Designing a nanobody against the PRD domain of GlcT

The target is the PRD domain of Staphylococcus epidermidis GlcT: LGEDHVVQAVIESVNIINESGLITDDKNLVVALTDHIIYAYKRLKQHQMITNPFVIETKHLYSNAYNVARKVIDKLNKTLDVHFPEDEIGFIALHIASNSEKLSIH

The starting binder is a nanobody: EVQLLESGGGEVQPGGSLRLSCAASGFTVSDNFMSWYRQAPGKQREWVSTIDPLGLTKYAESVKGRFTISRDNAKNTLYLQMSSLRAEDTAVYYCAKSKRYSIDIYNLDGFYWGQGTLVTVKP

The predicted pose of the binder on its target:
């Protein structure tokens, strides 16, 4: 609802991810996170569930990104005063992993 | 603007093989959730397979072991290799791009769609 809260949430998320050392270029990450956080928050406020079909594989194969994503979700929950489900951790982890240039050849 | 153009459909004998292609423009295939769906006459459009930006793949149970989703990043093209085809695989096959930086395989409004390519499995 509040644009200031969403902007703060995105800034905090990017800071957490950059501090992890997993990302070498955060430009695409910021775009993806901004879009994702906006729509994830909207889904949650509308009581809409989303299923991430890759959450188990992402957690297993990209555990470092998943662990950072958990920290991001914990912060988002505090900043936005919500409780995001584990499926959203999987999506955040995907964005981290896909923007880790050492693991993603484009 | 997002454009998806499927090709490679046709008529095939049971047990046969086909490779479907989806030429994409307006976005990078490897940065997106890309999916194949199919729709048999009189049926709802059903999910077949998805490849995520990391290259992880998932398949509907009905096609596991017979279909392989892949992509060619240099050609910006998505593929579906189909083998051991059966009569029940007869359908129009659609290439789909998730509109967002997530995917919900059950929410069809969340995708950009191609025009489809017909696969017919006949004796």
């Amino acid at each position: 609802l509040g644009e200031d809260h969403v902007v703060q949430a995105v800034i905090e998320s990017v800071n957490i991810i950059n501090e992890s050392g997993l990302i070498t270029d955060d430009k695409n990450l910021v775009v993806a996170l901004t879009d994702h956080i906006i729509y994830a928050y909207k889904r949650l406020k509308q009581h809409q569930m989303i299923t991430n079909p890759f959450v188990i594989e992402t957690k297993h194969l990209y555990s470092n990104a998943y662990n950072v994503a958990r920290k991001v979700i914990d912060k988002l929950n505090k900043t936005l005063d919500v409780h995001f489900p584990e499926d959203e951790i999987g999506f955040i982890a995907l964005h981290i992993a896909s923007n880790s240039e050492k693991l993603s050849i484009h | 603007e997002v454009q998806l153009l499927e090709s490679g459909g046709g008529e095939v004998q049971p047990g046969g093989s086909l490779r479907l292609s989806c030429a994409a423009s307006g976005f990078t295939v490897s940065d997106n959730f890309m999916s194949w769906y199919r729709q048999a006459p009189g049926k709802q459009r059903e999910w077949v397979s998805t490849i995520d930006p990391l290259g992880l793949t998932k398949y509907a149970e009905s096609v596991k072991g017979r279909f392989t989703i892949s992509r060619d990043n240099a050609k910006n093209t998505l593929y579906l290799q189909m083998s051991s085809l059966r009569a029940e695989d007869t359908a129009v096959y659609y290439c789909a791009k998730s509109k967002r930086y997530s995917i919900d395989i059950y929410n069809l409004d969340g995708f950009y769609w191609g025009q489809g390519t017909l696969v017919t499995v006949k004796p």

At the site, the binder's CDR2 loop and Phe33 of CDR1 cover a hydrophobic patch around target Phe54 and Leu94. CDR3 reaches past target Phe91 to the more polar Asp35, Tyr39 and His95. Numbering runs sequentially along each chain, without an antibody scheme. All structures here, and the binding outcomes drawn from them, are computed rather than measured.

1. What verdict describes the predicted effect of S30Q+D52M on binding? Binder Ser30 in CDR1 has no consistent target contact, while Asp52 in CDR2 rests against target Phe54. Decline, and a large one. The variant cannot be placed reliably on the target, so its contacts are unknown. Methionine may be too long for the space beside Phe54, though the two substitutions are not separated.

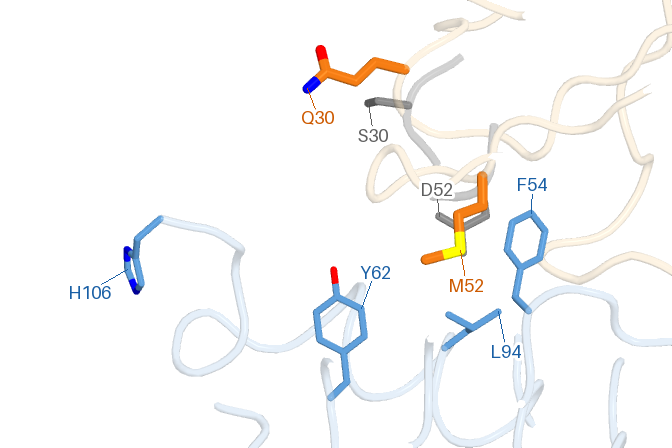
S30Q+D52M with target Phe54, Tyr62 and Leu94, showing old side chains in gray, new ones in orange and target residues in blue. Dashes in these pictures mark polar contacts in a single prediction; a bond that most other predictions lack is treated as absent in the text.

2. Is binding weaker or stronger with D52N+S102G? Binder Asp52 touches target Phe54, and Ser102 in CDR3 touches target Phe91. Weaker, by prediction. Asn52 keeps its neighbor, but Gly102 only grazes Phe91, and contacts shift elsewhere, with binder Pro53 leaving target Leu94. Removing the serine side chain may loosen CDR3.

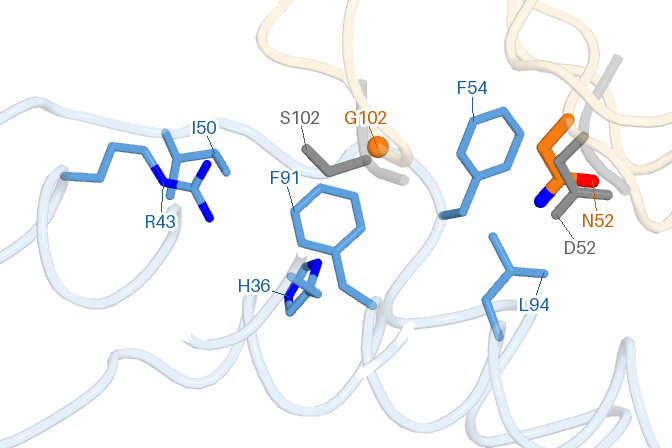
D52N+S102G with target Arg43, Phe54, Phe91 and Leu94.

3. Is R100H+I103L likely to harm binding? In CDR3, binder Arg100 forms a salt bridge with target Asp35 and both packs against and hydrogen-bonds to Tyr39, while binder Ile103 meets target Phe91. Yes, it is predicted to be harmful. His100 hydrogen-bonds to Asp35 and Leu103 adds target Pro53, but binder Asp104 loses target Ile50. The new contacts may not repay the lost salt bridge in this version of the loop.

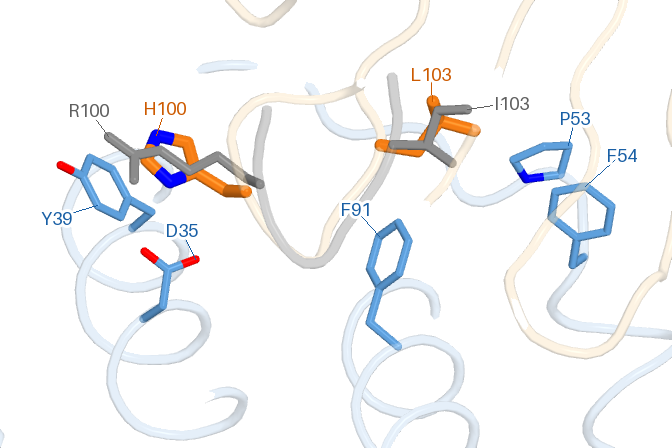
R100H+I103L with target Asp35, Tyr39, Pro53 and Phe91.

4. Does Y101S+I103L make the binder less effective? Binder Tyr101 lies against target Ala32, Asp35 and His95, with a backbone hydrogen bond to His95, and Ile103 touches target Phe91. No, it is predicted to be about equally effective, and the starting design stays. Ser101 hydrogen-bonds to His95, and Leu103 spreads over target Pro53, Phe54 and Phe91. The ring at 101 may be dispensable, unless leucine is compensating for it.

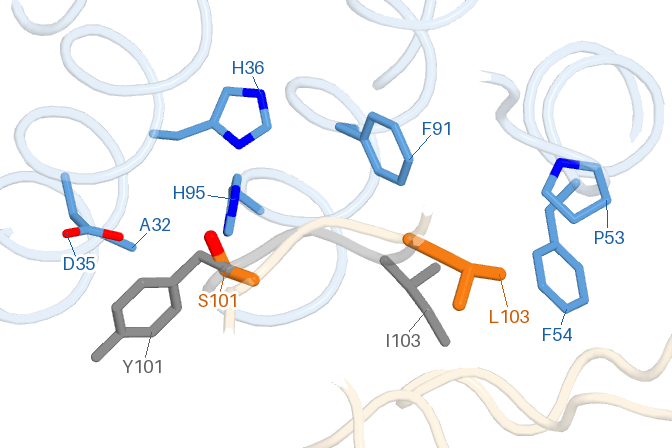
Y101S+I103L with target Asp35, Phe54, Phe91 and His95.

5. Would D52N+P53L be a gain or a loss? In CDR2, binder Asp52 touches target Phe54, and binder Pro53 touches target Leu94. A predicted gain, and both substitutions enter the best design so far. Asn52 meets Phe54 and Leu94, while Leu53 keeps Leu94 and reaches target Ser98. A neutral amide and a longer hydrophobic side chain plausibly suit this oily patch, although D52N also appears in the unsuccessful round 2.

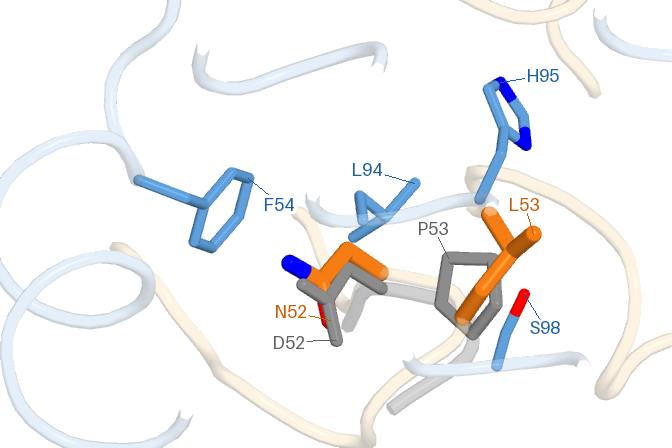
D52N+P53L with target Phe54, Leu94, His95 and Ser98.

6. What is N52F+R100Y predicted to do to binding? Binder Asn52 sits against target Phe54 and Leu94, and Arg100 holds target Asp35 and Tyr39. Decline, by a wide margin. No dependable complex emerges. Both bulky residues tried at 52, methionine and phenylalanine, accompany this result, which suggests limited room there, though Tyr100 could share the blame.

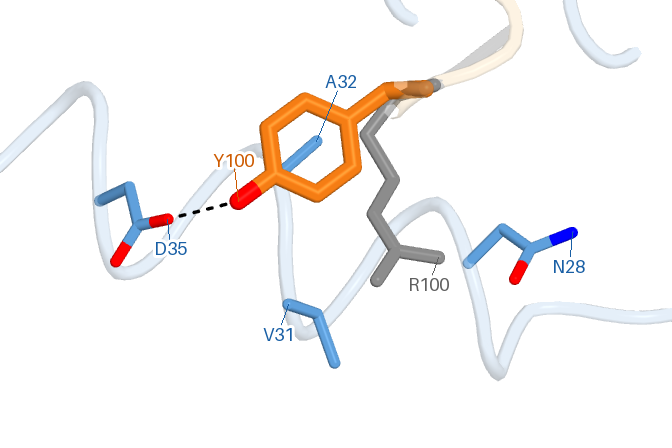
R100Y with target Val31, Ala32 and Asp35, the old binder laid onto the new pose.

7. Does R100H+S102Y make binding weaker or stronger? Binder Arg100 engages target Asp35 and Tyr39, while Ser102 touches only target Phe91. Stronger, by prediction, and both substitutions are carried forward. His100 hydrogen-bonds to Asp35 and stays against Tyr39. Tyr102 settles among target His36, Tyr39, Arg43, Ile50 and Phe91, hydrogen-bonding to Arg43. Since R100H also appears in the unsuccessful round 3, the ring filling this space is the likelier cause, though it is not tested alone.

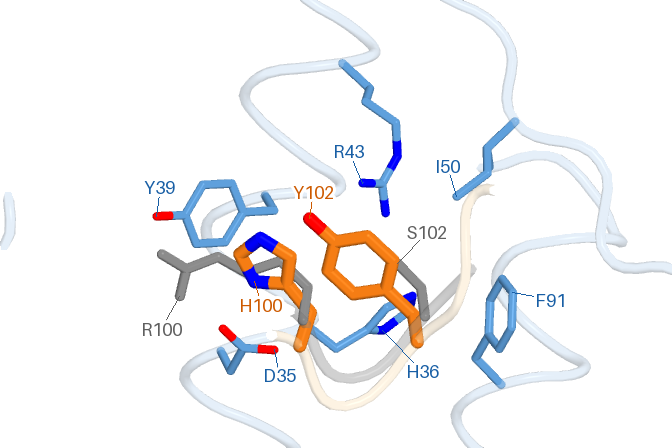
R100H+S102Y with target Asp35, His36, Tyr39, Arg43, Ile50 and Phe91.

8. Should we expect L53Q+Y102A to hurt binding? Binder Leu53 touches target Leu94 and Ser98, and Tyr102 has the broad contacts just described. Yes, the prediction is worse. Gln53 retains only Leu94 and Ala102 only Phe91. Binder Tyr101 picks up target His36, Tyr39 and Arg43, but His100 loses its hydrogen bond to target Asp35. Thinner packing in both loops probably outweighs that rearrangement.

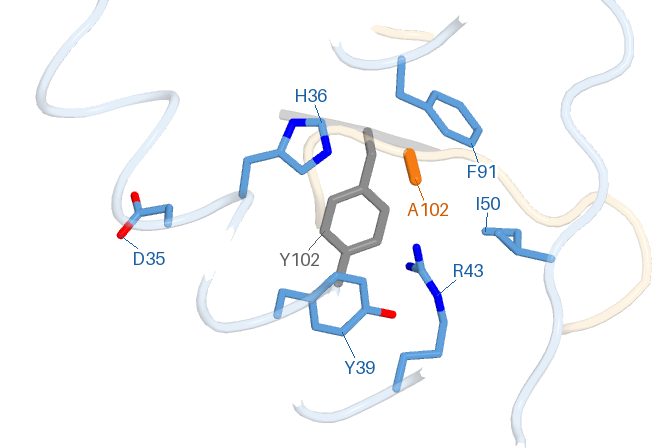
Y102A with target His36, Tyr39, Arg43 and Phe91.

9. Is the binder less effective with L56I+Y101G? Binder Leu56 in CDR2 touches target Phe54. Binder Tyr101 lies along target Val31, Ala32, Asp35 and His95, its backbone hydrogen-bonding to the last two. No, predicted binding is about equal, and the pair is not kept. Ile56 adds target Glu57, and the Gly101 backbone bonds to target His36 and His95. Binder Tyr102, however, loses its packing with target His36 and Tyr39 and its bond to Arg43, so gains and losses may cancel.

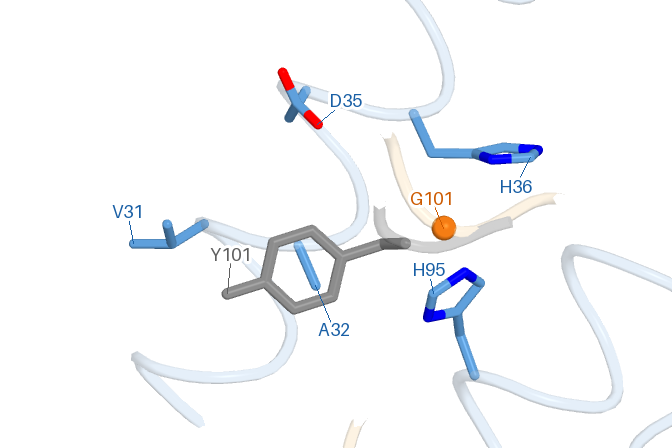
Y101G with target Val31, Ala32, Asp35, His36 and His95.

10. Is D31G+L56I+Y101G+G110D a gain or a loss? Binder Asp31 in CDR1 forms a salt bridge with target Lys102, Gly110 in CDR3 has no regular partner, and Leu56 and Tyr101 start as in round 9. A slight predicted gain, and all four substitutions join the best design so far. Gly31 gives up the salt bridge, Ile56 touches target Phe54, Glu57 and Leu61, and Gly101 again bonds to both target histidines. Asp110 rests against target Tyr39 and hydrogen-bonds to it. Comparison with round 9 points to D31G+G110D for the small edge, perhaps through that new bond.

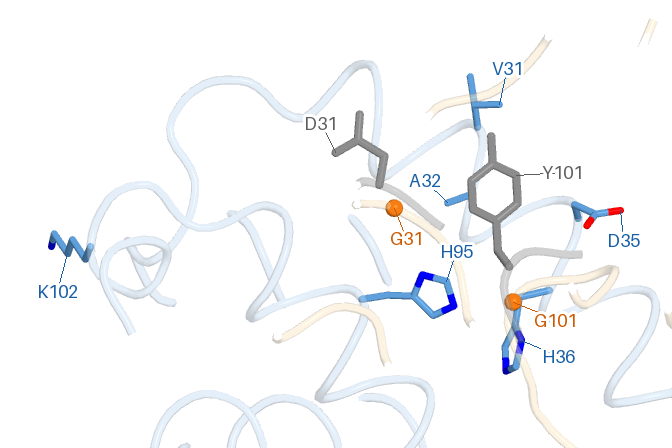
D31G+Y101G with target Asp35, His36, His95 and Lys102.

11. Which word sums up the predicted effect of T50V+L54W+I56R+I105S? Binder Thr50 touches target Phe54; Leu54 touches target Tyr62, Leu94, Ala97 and Ser98; and Ile56 touches target Phe54, Glu57 and Leu61. In CDR3, binder Ile105 pairs backbone to backbone with target Thr51 and also meets target Pro53. Decline, and a steep one. There is no trustworthy arrangement to inspect. Tryptophan's bulk or arginine's charge could disrupt the hydrophobic patch, but any of the four substitutions may contribute.

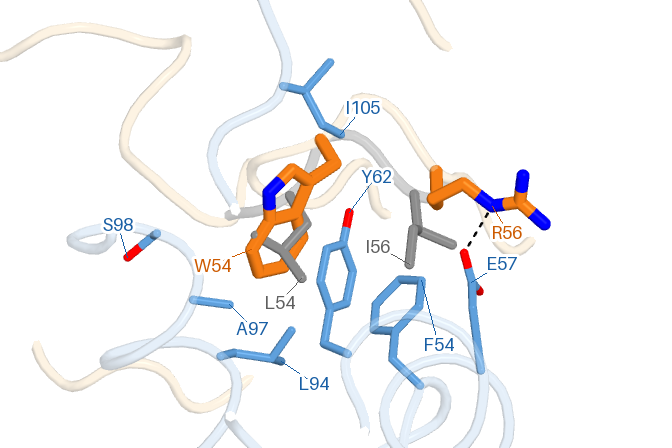
L54W+I56R with target Phe54, Glu57, Tyr62 and Leu94.

12. Is the binder with Y102S+D110G weaker or stronger? Binder Tyr102 now touches target Tyr39, Arg43 and Phe91, and Asp110 bonds to Tyr39. Neither, by prediction, so the best design so far stands. Ser102 keeps Phe91 and hydrogen-bonds to Arg43, while Gly110 has no lasting contact. Serine's hydrogen bond may offset the losses, and neither the ring nor Asp110 appears essential here.

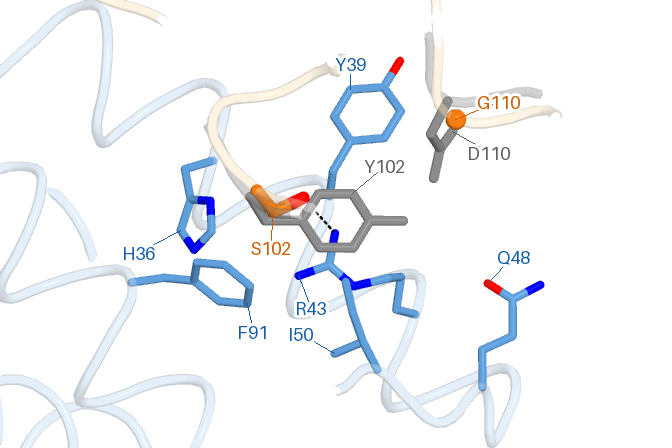
Y102S+D110G with target Tyr39, Arg43 and Phe91.

13. Is I56L+G101S+Y102A+D110G likely to be harmful? Binder Ile56 spans target Phe54, Glu57 and Leu61, Gly101 bonds to target His36 and His95, and Tyr102 and Asp110 start as in round 12. Yes, weaker binding is predicted. Leu56 keeps only Phe54, Ala102 keeps only target Phe91, and Gly110 lets go of target Tyr39. Ser101 bonds to target Asp35, His36 and His95, but binder His100 loses its backbone bond to His36. Alanine's inability to hydrogen-bond to target Arg43 may help explain the difference from round 12, as may reduced packing at 56.

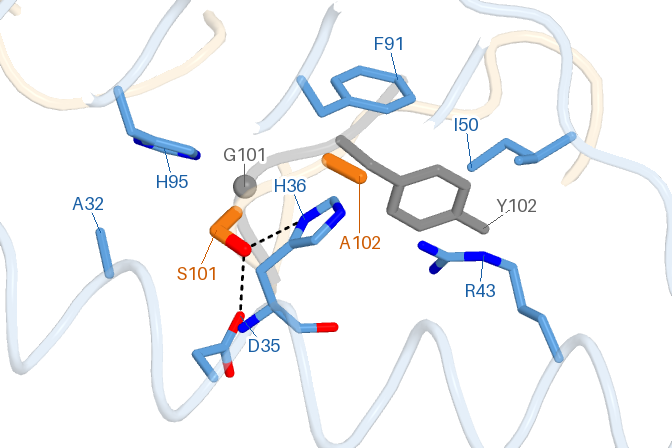
G101S+Y102A with target Asp35, His36, Arg43, Phe91 and His95.

14. Does T50M+K58W leave the binder less effective? In CDR2, binder Thr50 touches target Phe54, while Lys58 lies against target Pro53 and Phe54 and forms a salt bridge with Glu57. Yes, it is predicted to be far less effective, with no reliable placement on the target. Two larger side chains may crowd Phe54, and tryptophan cannot replace the salt bridge.

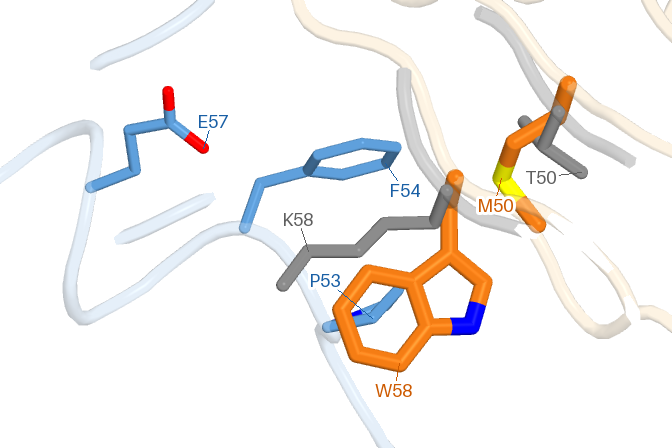
T50M+K58W with target Pro53, Phe54 and Glu57.

The best design overall comes from round 10 and carries D31G+D52N+P53L+L56I+R100H+Y101G+S102Y+G110D. It is predicted to bind far better than the start, with moderate confidence in its modelled interface.

Its sequence is: EVQLLESGGGEVQPGGSLRLSCAASGFTVSGNFMSWYRQAPGKQREWVSTINLLGITKYAESVKGRFTISRDNAKNTLYLQMSSLRAEDTAVYYCAKSKHGYIDIYNLDDFYWGQGTLVTVKP

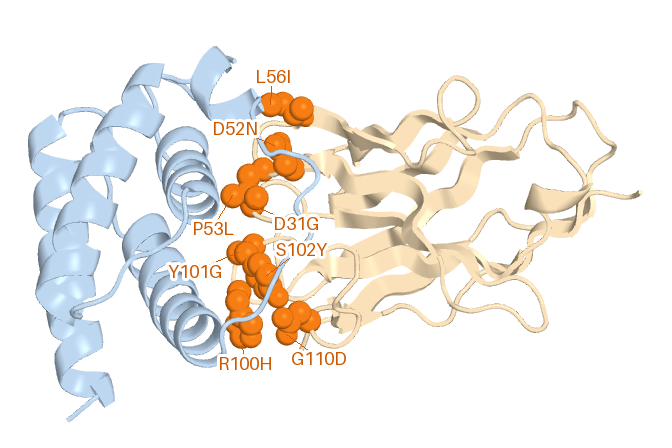
The whole final complex, with the target pale blue, the binder pale orange and side chains that differ from the start as orange spheres.

Over target Phe54, Phe91 and Leu94, the predictions favor a close-fitting, largely hydrophobic cover. The binder supplies Phe33, compact neutral residues at 50 and 52, and aliphatic ones at 53, 54, 56 and 103. At the edges, binder Lys58 pairs with target Glu57, and binder Ile105 meets the backbone of target Thr51.

On the polar side, the predictions favor hydrogen-bonding partners. Binder His100 serves target Asp35 when paired with a suitable residue at 102, and position 101 can be as small as glycine because its backbone reaches the target histidines. Position 102 does best with tyrosine, or with serine in the later loop, beside target Arg43 and Phe91.

The predictions argue against alanine or glycine at binder position 102, glutamine at 53, arginine at 56, and added bulk at 50, 52, 54 or 58. Each of these appears only alongside other substitutions, so the warnings remain inferences.